# Redesigning an antibody against Tctex-type 1

The target is dynein light chain Tctex-type 1, a small subunit of the dynein motor complex. The binder is an antibody Fv.

Target sequence: MDENLNSIVSEETTFPVDDVSKIIKSAVEEVIERNTYQHSKVKQWSDKIVEQVLNHLKDLNKSFKYITTCVIMQKNGAGFHTASSCFWDPATDGSCTVRWENKSMYCIISVFGLAI

Starting design: VH: DVQLQESGPSLVKPSQTLSLTCSVTGDSIDYRYWSWIRKFPGNRLEYMGYVIYGGITSYNPSLKSRISITRDTSKNQYYLDLNSVTTEDTATYYCANLARGYWGQGTLVTVSA VL: DIVLTQSPATLSVTPGNSVSLSCRASQSVLSFLHWYQQKSHESPRLLIKAADTLESGIPSRFSGSGSGTDFTLSINSVETEDFGMYFCQQSEKTNRTFGGGTKLEIK

Backbone model:
Amino acid sequence: MDENLNSIVSEETTFPVDDVSKIIKSAVEEVIERNTYQHSKVKQWSDKIVEQVLNHLKDLNKSFKYITTCVIMQKNGAGFHTASSCFWDPATDGSCTVRWENKSMYCIISVFGLAI
Amino acid sequence: DVQLQESGPSLVKPSQTLSLTCSVTGDSIDYRYWSWIRKFPGNRLEYMGYVIYGGITSYNPSLKSRISITRDTSKNQYYLDLNSVTTEDTATYYCANLARGYWGQGTLVTVSA
Amino acid sequence: DIVLTQSPATLSVTPGNSVSLSCRASQSVLSFLHWYQQKSHESPRLLIKAADTLESGIPSRFSGSGSGTDFTLSINSVETEDFGMYFCQQSEKTNRTFGGGTKLEIK
């Protein structure tokens, strides 16, 4: 019985990975699909992507705090590695990272969500 | 090979609801921005709004009281409902994904008594 | 709403000559400005994305420039297939808007 109640509450506060992934993919493609890397534009692109992701995450009406990061990187043969680790509640909290790319650039977006 | 196709009535009477369907093939409507745009006589284009994942919408403020954009992912279709039409709503209606440059062929809807 | 003002409304040109079409925004749209061509009885066709990025399959005689509020579509050596309507469109705001269009016609 207590596991069923915890499961019900956990489902209501479970990080919606599939929803978040689709919101991220939609925002990236809306802003930079079919663009070529341009150093003068990547700031405005990354700012717009983060803005769009956060706006649509808000519209999910879930009880979460969100952190969104966006990295746009030119394809030039350089190595790149990133790592993250979180001290949180694994039953409710979560993250989603989308790696997007075209011929000239990578765009890596991570959303971290902490249940309130 | 992505294709968008508008369908619906070509004639609607004033005060009724204009209802259109966009059928999408070659891509999923489950994400991306799916829009409705109309072209008035005289070549003026008006953005009407979009729908995205989760049924989240954004509408042109001038239409906000009359417009609804919805979707059915099982049919890969999205819809336009425009309430209380007048003859000023006579236009060619397009469904589109603007960022990818995909447009339907357009459908002329005439509003007349 | 962001108003996009295109000029001229009509541009008459002899094939082989070059032209420039103007789009002016009522407030900055950064580089979130796009150019479409629409010929009679056809759907709009995306030419230029993000002010200056040529869409795949579009002839290189088309180019775009500008940022902020002032944008230009240039057609080098106009061909007969280029005649029709040209629209700018901004996506900086969620409520996208289109310009009033420029008609490119044969002189």

The site spans two helices and their connecting loop. It offers acidic E29, E30 and E33, basic K22, R34, K41 and K48, and packing surfaces such as I23, W45 and H56.

Antibody residues carry H: (heavy) or L: (light), and target residues have no prefix. Numbering is sequential along each chain. Each trial mutates the baseline, the best design so far. All structures and outcomes here are computed predictions, not measurements.

## Trial 1: L:E55A/L:E92D

L:E55 forms a salt bridge with R34, and L:E92 with K48. Is the effect of these mutations on affinity positive, negative or null?

Result: Essentially null, as modelled. The baseline stays.

The shorter L:D92 still reaches K48, while L:A55 loses R34, suggesting that this bridge is dispensable.

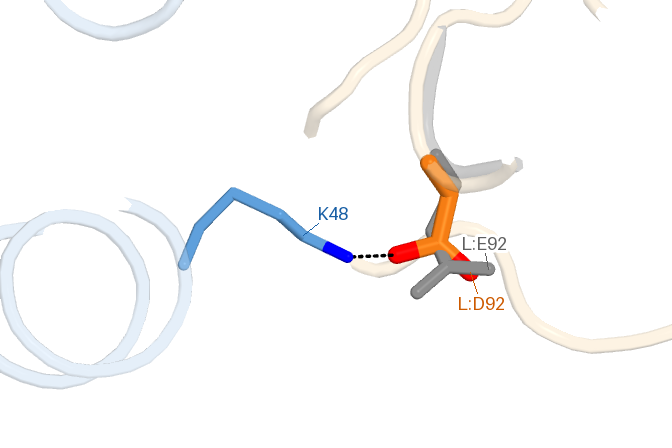
L:E92D beside K48, with the old side chain gray, the new one orange and target residues blue. Throughout, dashed lines are the polar contacts of just the one model drawn; a bond that most other predictions lack is treated as absent in the text.

## Trial 2: L:S31H/L:A50S

L:S31 rests against K41 and makes a backbone hydrogen bond with Q44; L:A50 makes one with K41. If built, would this variant beat the baseline?

Result: Probably not; they are predicted to be even.

L:H31 adds a hydrogen bond to Q44, and L:S50 one to N35. These may only repay the cost of displacing water.

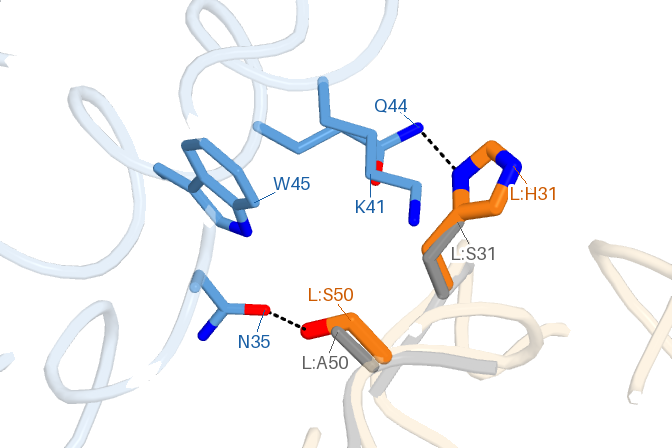
L:S31H/L:A50S with N35, K41, Q44 and W45.

## Trial 3: H:D30E/H:R32Q/L:S31Y/L:D52T

Salt bridges join H:D30 to K22, H:R32 to E29 and E33, and L:D52 to K41, which L:S31 also touches. How does the bound state respond?

Result: It is predicted to be greatly destabilised.

H:E30 keeps its bridge and L:Y31 lies against K41 and Q44. H:Q32 and L:T52, however, replace charge pairs with hydrogen bonds to E29 and K41, a plausible source of the loss.

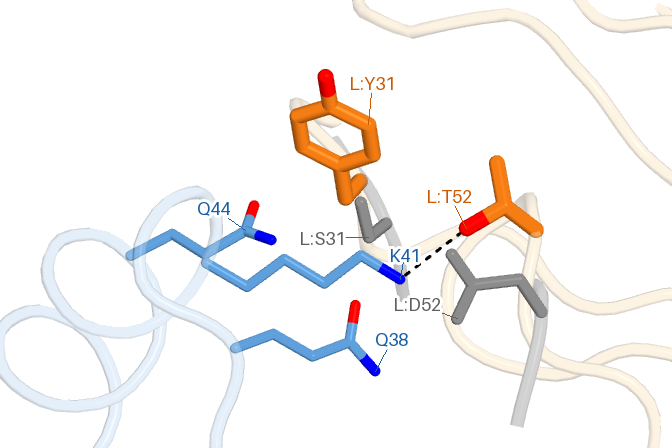
L:S31Y/L:D52T with Q38, K41 and Q44.

## Trial 4: H:D30E/L:L30G

H:D30 pairs with K22, and L:L30 leans on Q44. With these mutations, would the antibody hold on more firmly?

Result: No, the expected grip is about the same.

H:E30 preserves the salt bridge, while L:G30 only grazes Q44. The leucine's packing seems to contribute little.

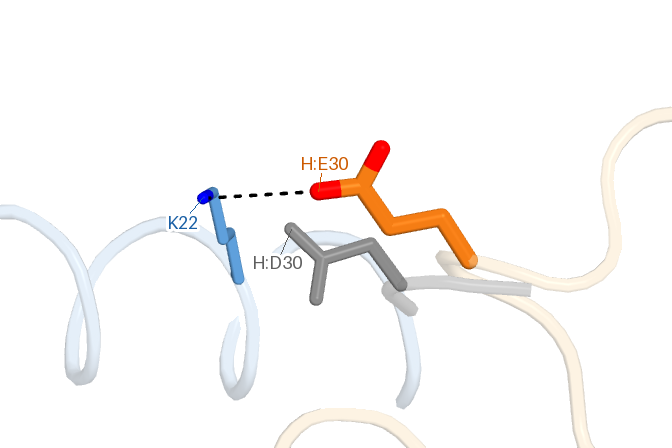
H:D30E beside K22.

## Trial 5: H:D30E/L:S31K/L:E55S/L:R96I

H:D30, L:E55 and L:R96 pair with K22, R34 and E30 respectively, and L:S31 touches K41. Does affinity rise, fall or hold?

Result: Predicted affinity falls sharply.

No reliable pose emerges, so contacts cannot explain why. Placing lysine beside K41 and removing E30's charge partner are both suspects.

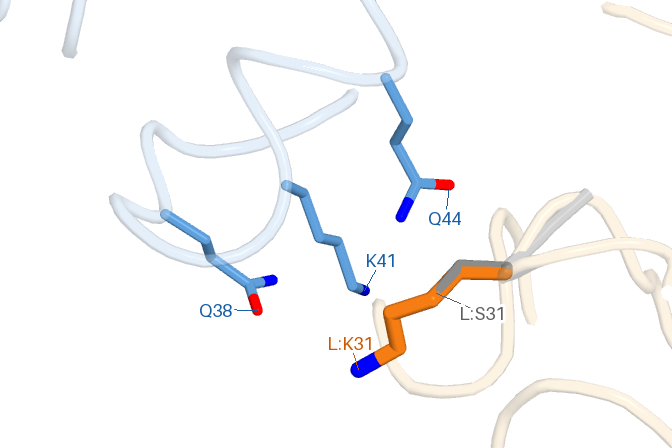
L:S31K laid onto the baseline pose, near Q38, K41 and Q44.

## Trial 6: L:L30G/L:A50S

L:L30 contacts Q44, and L:A50 has its backbone bond with K41. Would this pairing outperform the baseline?

Result: Probably not; the prediction is a tie.

L:G30 largely lets go of Q44, and L:S50 again bonds to N35. Given trials 2 and 4, both mutations look roughly neutral.

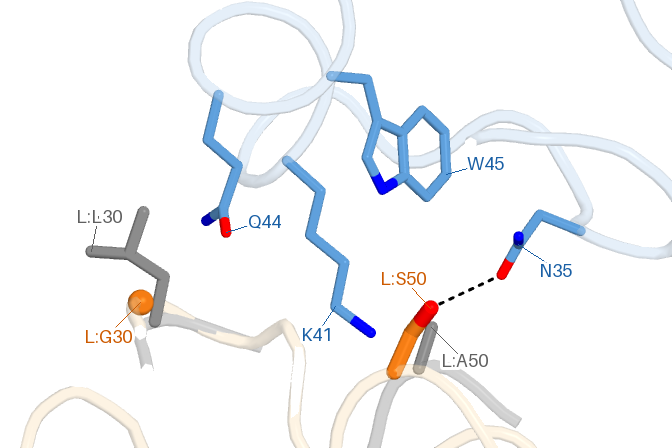
L:L30G/L:A50S with N35, K41, Q44 and W45.

## Trial 7: H:A99W/L:L30F

H:A99 sits against E30, and L:L30 against Q44. What do two aromatic replacements do to the bound state?

Result: The modelled complex is severely destabilised.

The antibody cannot be placed with confidence. One possibility is that tryptophan overfills the space alanine occupies against the helix.

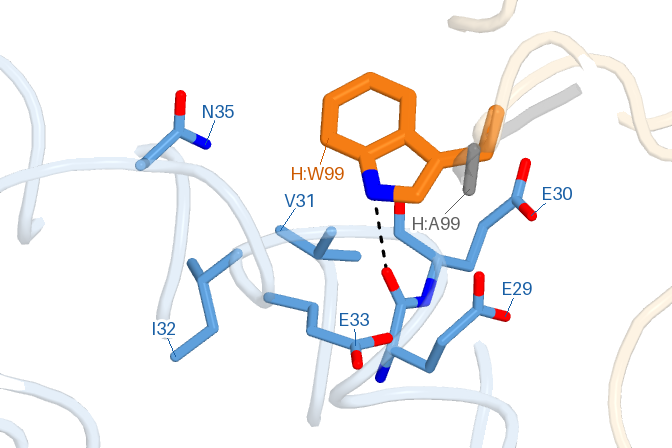
H:A99W with E29, E30, V31, I32, E33 and N35.

## Trial 8: H:Y31W/H:Y53L

H:Y31 lies on K25 and S26. H:Y53 touches K22 and hydrogen-bonds to D19. Would these replacements tighten the hold?

Result: Yes, a firmer hold is predicted. Both join the baseline.

H:W31 extends its packing to K22. H:L53 gives up the hydrogen bond but touches I23 as well as D19 and K22. Broader nonpolar contact probably helps, though neither mutation is tested alone.

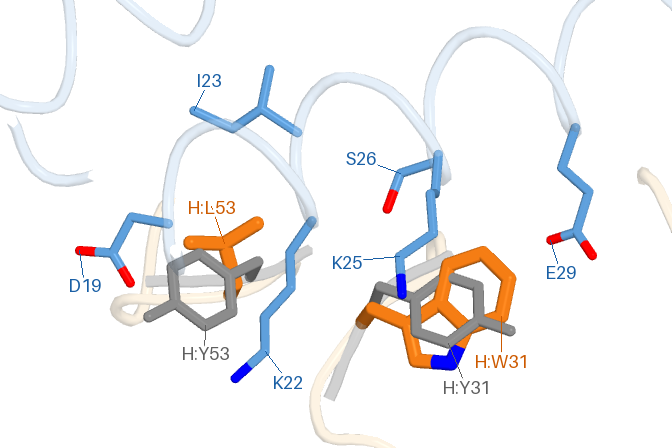
H:Y31W/H:Y53L with D19, K22, I23, K25, S26 and E29.

## Trial 9: L:F32G/L:E92R

L:F32 nestles against Q44, W45 and K48, while L:E92 pairs with K48 near E51. Is the effect on affinity positive, negative or null?

Result: Strongly negative, by prediction.

There is no dependable pose to inspect. Glycine removes the whole ring and may leave a gap beside W45; the charge reversal's share is unclear from this trial.

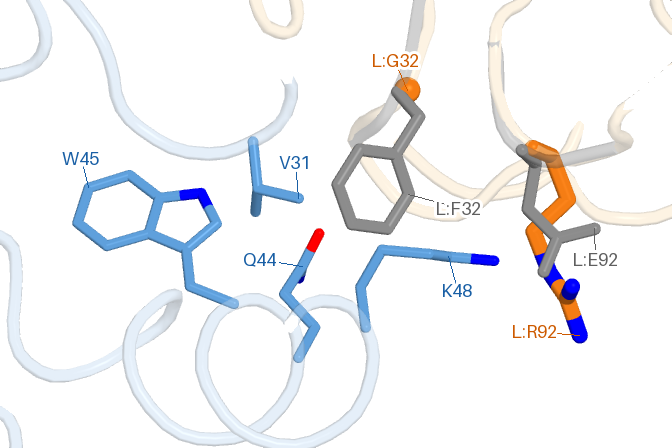
L:F32G/L:E92R laid onto the baseline pose, near V31, Q44, W45 and K48.

## Trial 10: H:Y50I/L:F32Y

H:Y50 packs against H56, and L:F32 against Q44, W45 and K48. If made, would this variant bind better than the baseline?

Result: Probably not; it is expected to fall far short.

Its placement is uncertain. Isoleucine may miss H56, or the added hydroxyl may fit poorly near W45.

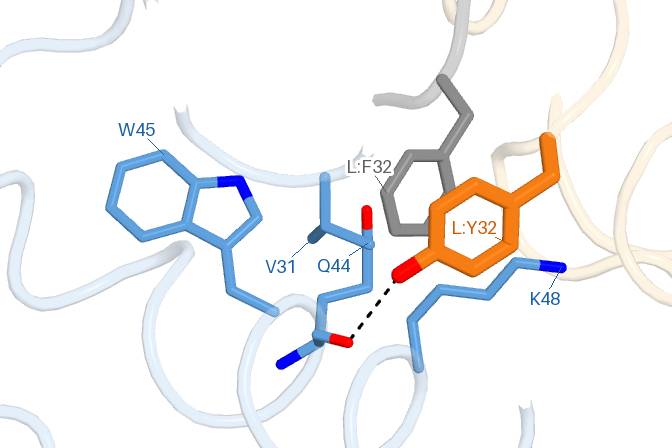
L:F32Y with V31, Q44, W45 and K48.

## Trial 11: H:W31F/H:Y33L/H:R100L/L:F32Y

H:W31 covers K22, K25 and S26, and H:Y33 hydrogen-bonds to Q52 and H56. H:R100 bridges to E29 and E33, and L:F32 adjoins W45. How does the bound state fare?

Result: Its computed stability drops steeply.

Without a trustworthy pose, blame is hard to assign. The lost arginine charge and the recurring L:F32Y are both candidates.

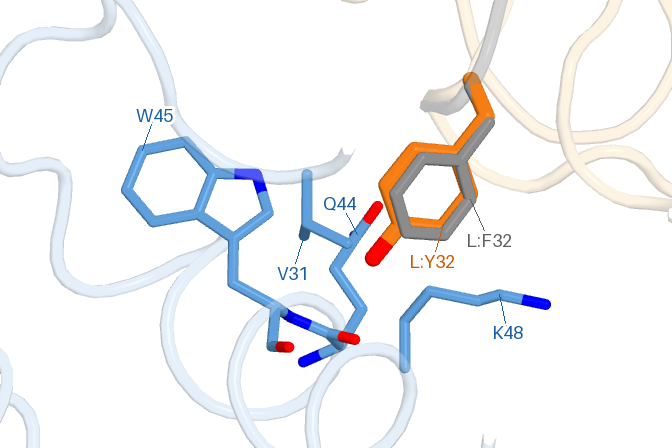
L:F32Y laid onto the baseline pose, near V31, Q44, W45 and K48.

## Trial 12: H:G54K/L:S31D

H:G54 has no lasting target contact, while L:S31 touches K41 and Q44. With charges here, would the antibody grip more firmly?

Result: Yes, the modelled grip is firmer. Both mutations carry forward.

L:D31 forms a salt bridge with K41 and a hydrogen bond with W45. An acid beside this lysine is the likelier explanation, since H:K54 makes no steady contact, but an indirect contribution is possible.

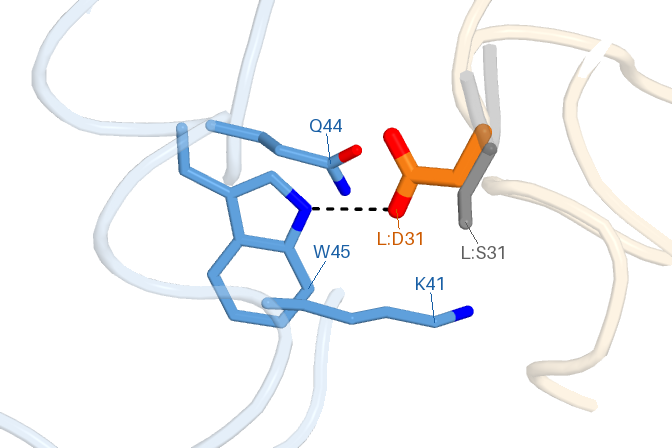
L:S31D with K41, Q44 and W45.

## Trial 13: H:Y33M/H:I52L/H:G55D/L:K49T

H:Y33 touches S26 and E30 and bonds to Q52 and H56. H:I52 meets H56, H:G55 has no stable contact, and L:K49 skims the stretch from E29 to N35. Which way does affinity move, if at all?

Result: Predicted affinity rises. All four enter the baseline.

H:M33 keeps only the E30 packing, while H:L52 reaches I23, S26 and H56. L:T49 settles against R34, and H:D55 just brushes D59. Together, the new packing may outweigh the lost hydrogen bonds.

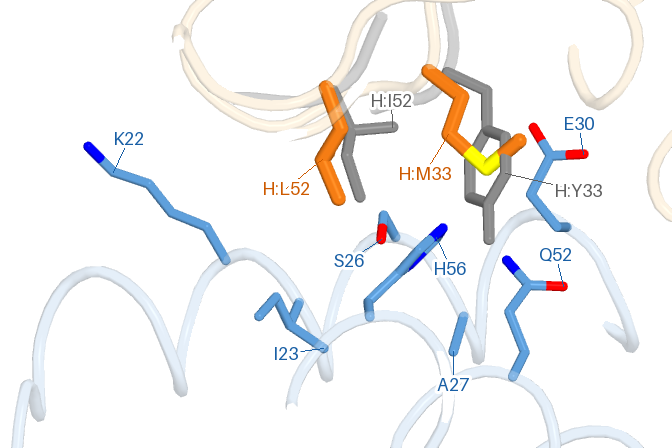
H:Y33M/H:I52L with I23, S26, E30, Q52, H56 and their neighbours.

## Trial 14: H:D30G/H:L53F/L:A50G/L:E92R

H:D30 pairs with K22, and L:E92 with K48. H:L53 touches D19 and K22, while L:A50 grazes N35 and K41. Would this combination beat the baseline?

Result: Probably not; they are modelled as about equal.

H:G30 loses its bridge, H:F53 adds I23 and L60, and L:G50 makes a backbone bond with K41. L:R92 keeps the backbone bond with K48 despite their like charges, and pairs with E51. Gains and losses may cancel. This tolerance also points to L:F32G as trial 9's main problem.

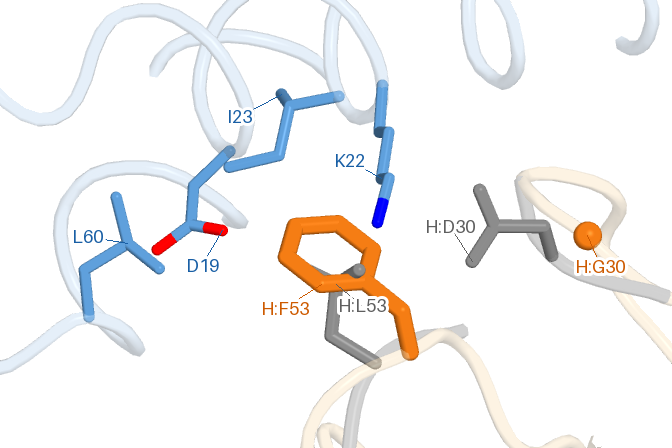
H:D30G/H:L53F with D19, K22, I23 and L60.

## Trial 15: L:F32W/L:R96Y

L:F32 lies against W45 and K48, and L:R96 forms a salt bridge with E30. What happens to the bound state?

Result: It is predicted to be destabilised.

L:W32 additionally reaches V31 and Q44, but L:D31 loses its bond to W45, and L:Y96 offers E30 only a hydrogen bond. The extra packing apparently cannot cover those losses.

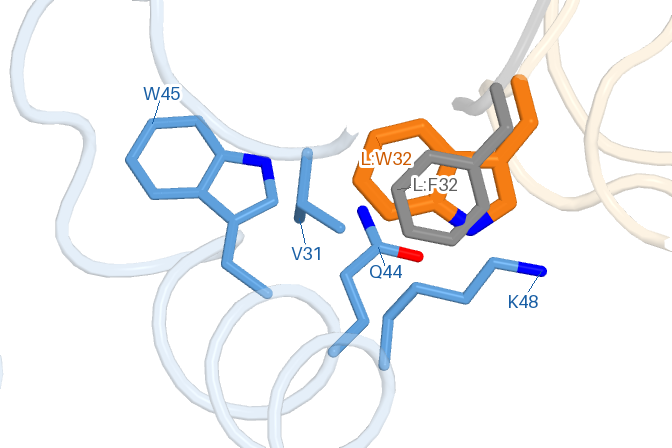
L:F32W with V31, Q44, W45 and K48.

## Trial 16: H:D30T/H:W31F/H:R100L/L:F32Y

H:D30 pairs with K22, and H:R100 with E29 and E33. H:W31 spans K22, K25, S26 and E29, while L:F32 meets W45 and K48. Would this version hold on more firmly?

Result: No, a weaker hold is expected.

H:T30 and H:L100 forfeit the salt bridges, H:F31 loses E29, and both L:Y32 and L:D31 lose their interactions with W45. Reduced charge pairing and packing probably share the blame.

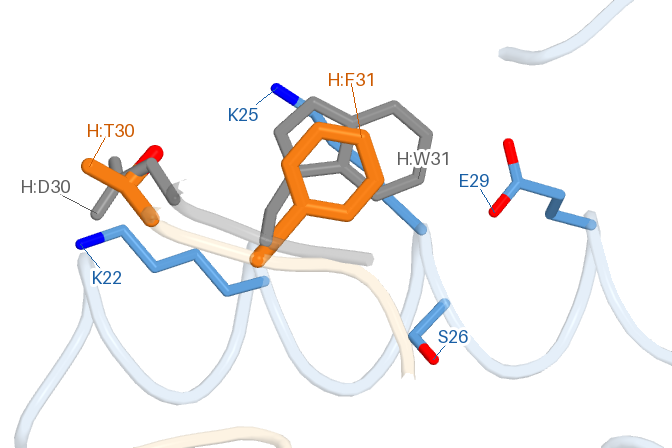
H:D30T/H:W31F with K22, K25, S26 and E29.

## Trial 17: H:Y50F/H:I56R/L:F32S/L:D52W

H:Y50 hydrogen-bonds to H56, and H:I56 touches I23, H56 and L60. L:F32 meets W45 and K48, while L:D52 engages Q38 and K41. Is the effect on affinity positive, negative or null?

Result: The computed effect is strongly negative.

The pose shifts. H:R56 pairs with E30, which H:F50 scarcely reaches; L:S32 bonds to N35, and L:W52 has no consistent partner. Losing anchors on both chains likely lets the antibody slide.

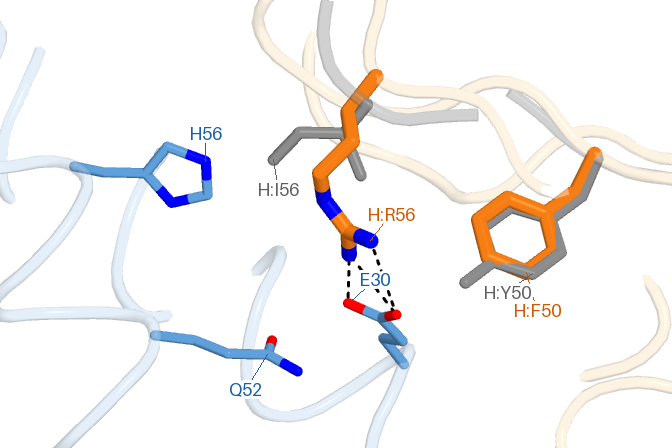
H:Y50F/H:I56R near E30, Q52 and H56, with the old binder laid onto the new pose.

## The final design

The best design comes from trial 13 and is predicted to bind far better than the start, with a confidently modelled interface. It carries H:Y31W/H:Y33M/H:I52L/H:Y53L/H:G54K/H:G55D and L:S31D/L:K49T.

Final sequence: VH: DVQLQESGPSLVKPSQTLSLTCSVTGDSIDWRMWSWIRKFPGNRLEYMGYVLLKDITSYNPSLKSRISITRDTSKNQYYLDLNSVTTEDTATYYCANLARGYWGQGTLVTVSA VL: DIVLTQSPATLSVTPGNSVSLSCRASQSVLDFLHWYQQKSHESPRLLITAADTLESGIPSRFSGSGSGTDFTLSINSVETEDFGMYFCQQSEKTNRTFGGGTKLEIK

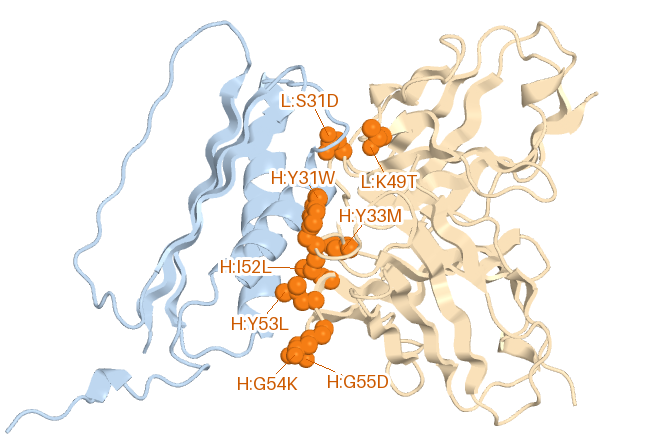
The final complex, with the target pale blue, the binder pale orange and side chains that differ from the start as orange spheres.

## What this target wants

The predictions favor broad nonpolar packing from the heavy chain: H:W31 along the helix from K22 to E29, leucine or phenylalanine at H:53, and H:L52 and H:I56 against I23 and H56. H:Y50 also holds H56, while methionine serves at H:33. In the light chain, they favor L:F32 against W45 and K48, as every variant replacing it fares worse.

They also favor complementary charges: H:R32, H:R100 and L:R96 facing the E29, E30 and E33 patch, and L:D31 and L:D52 around K41. Positions H:30, L:30, L:50, L:55 and L:92 appear more forgiving.

Because mutations come in groups, individual roles remain inferences. With that caveat, the predictions argue against neutralising those arginines, placing a positive charge beside K41, crowding H:99 with a large ring, or trading nonpolar anchors for polar side chains.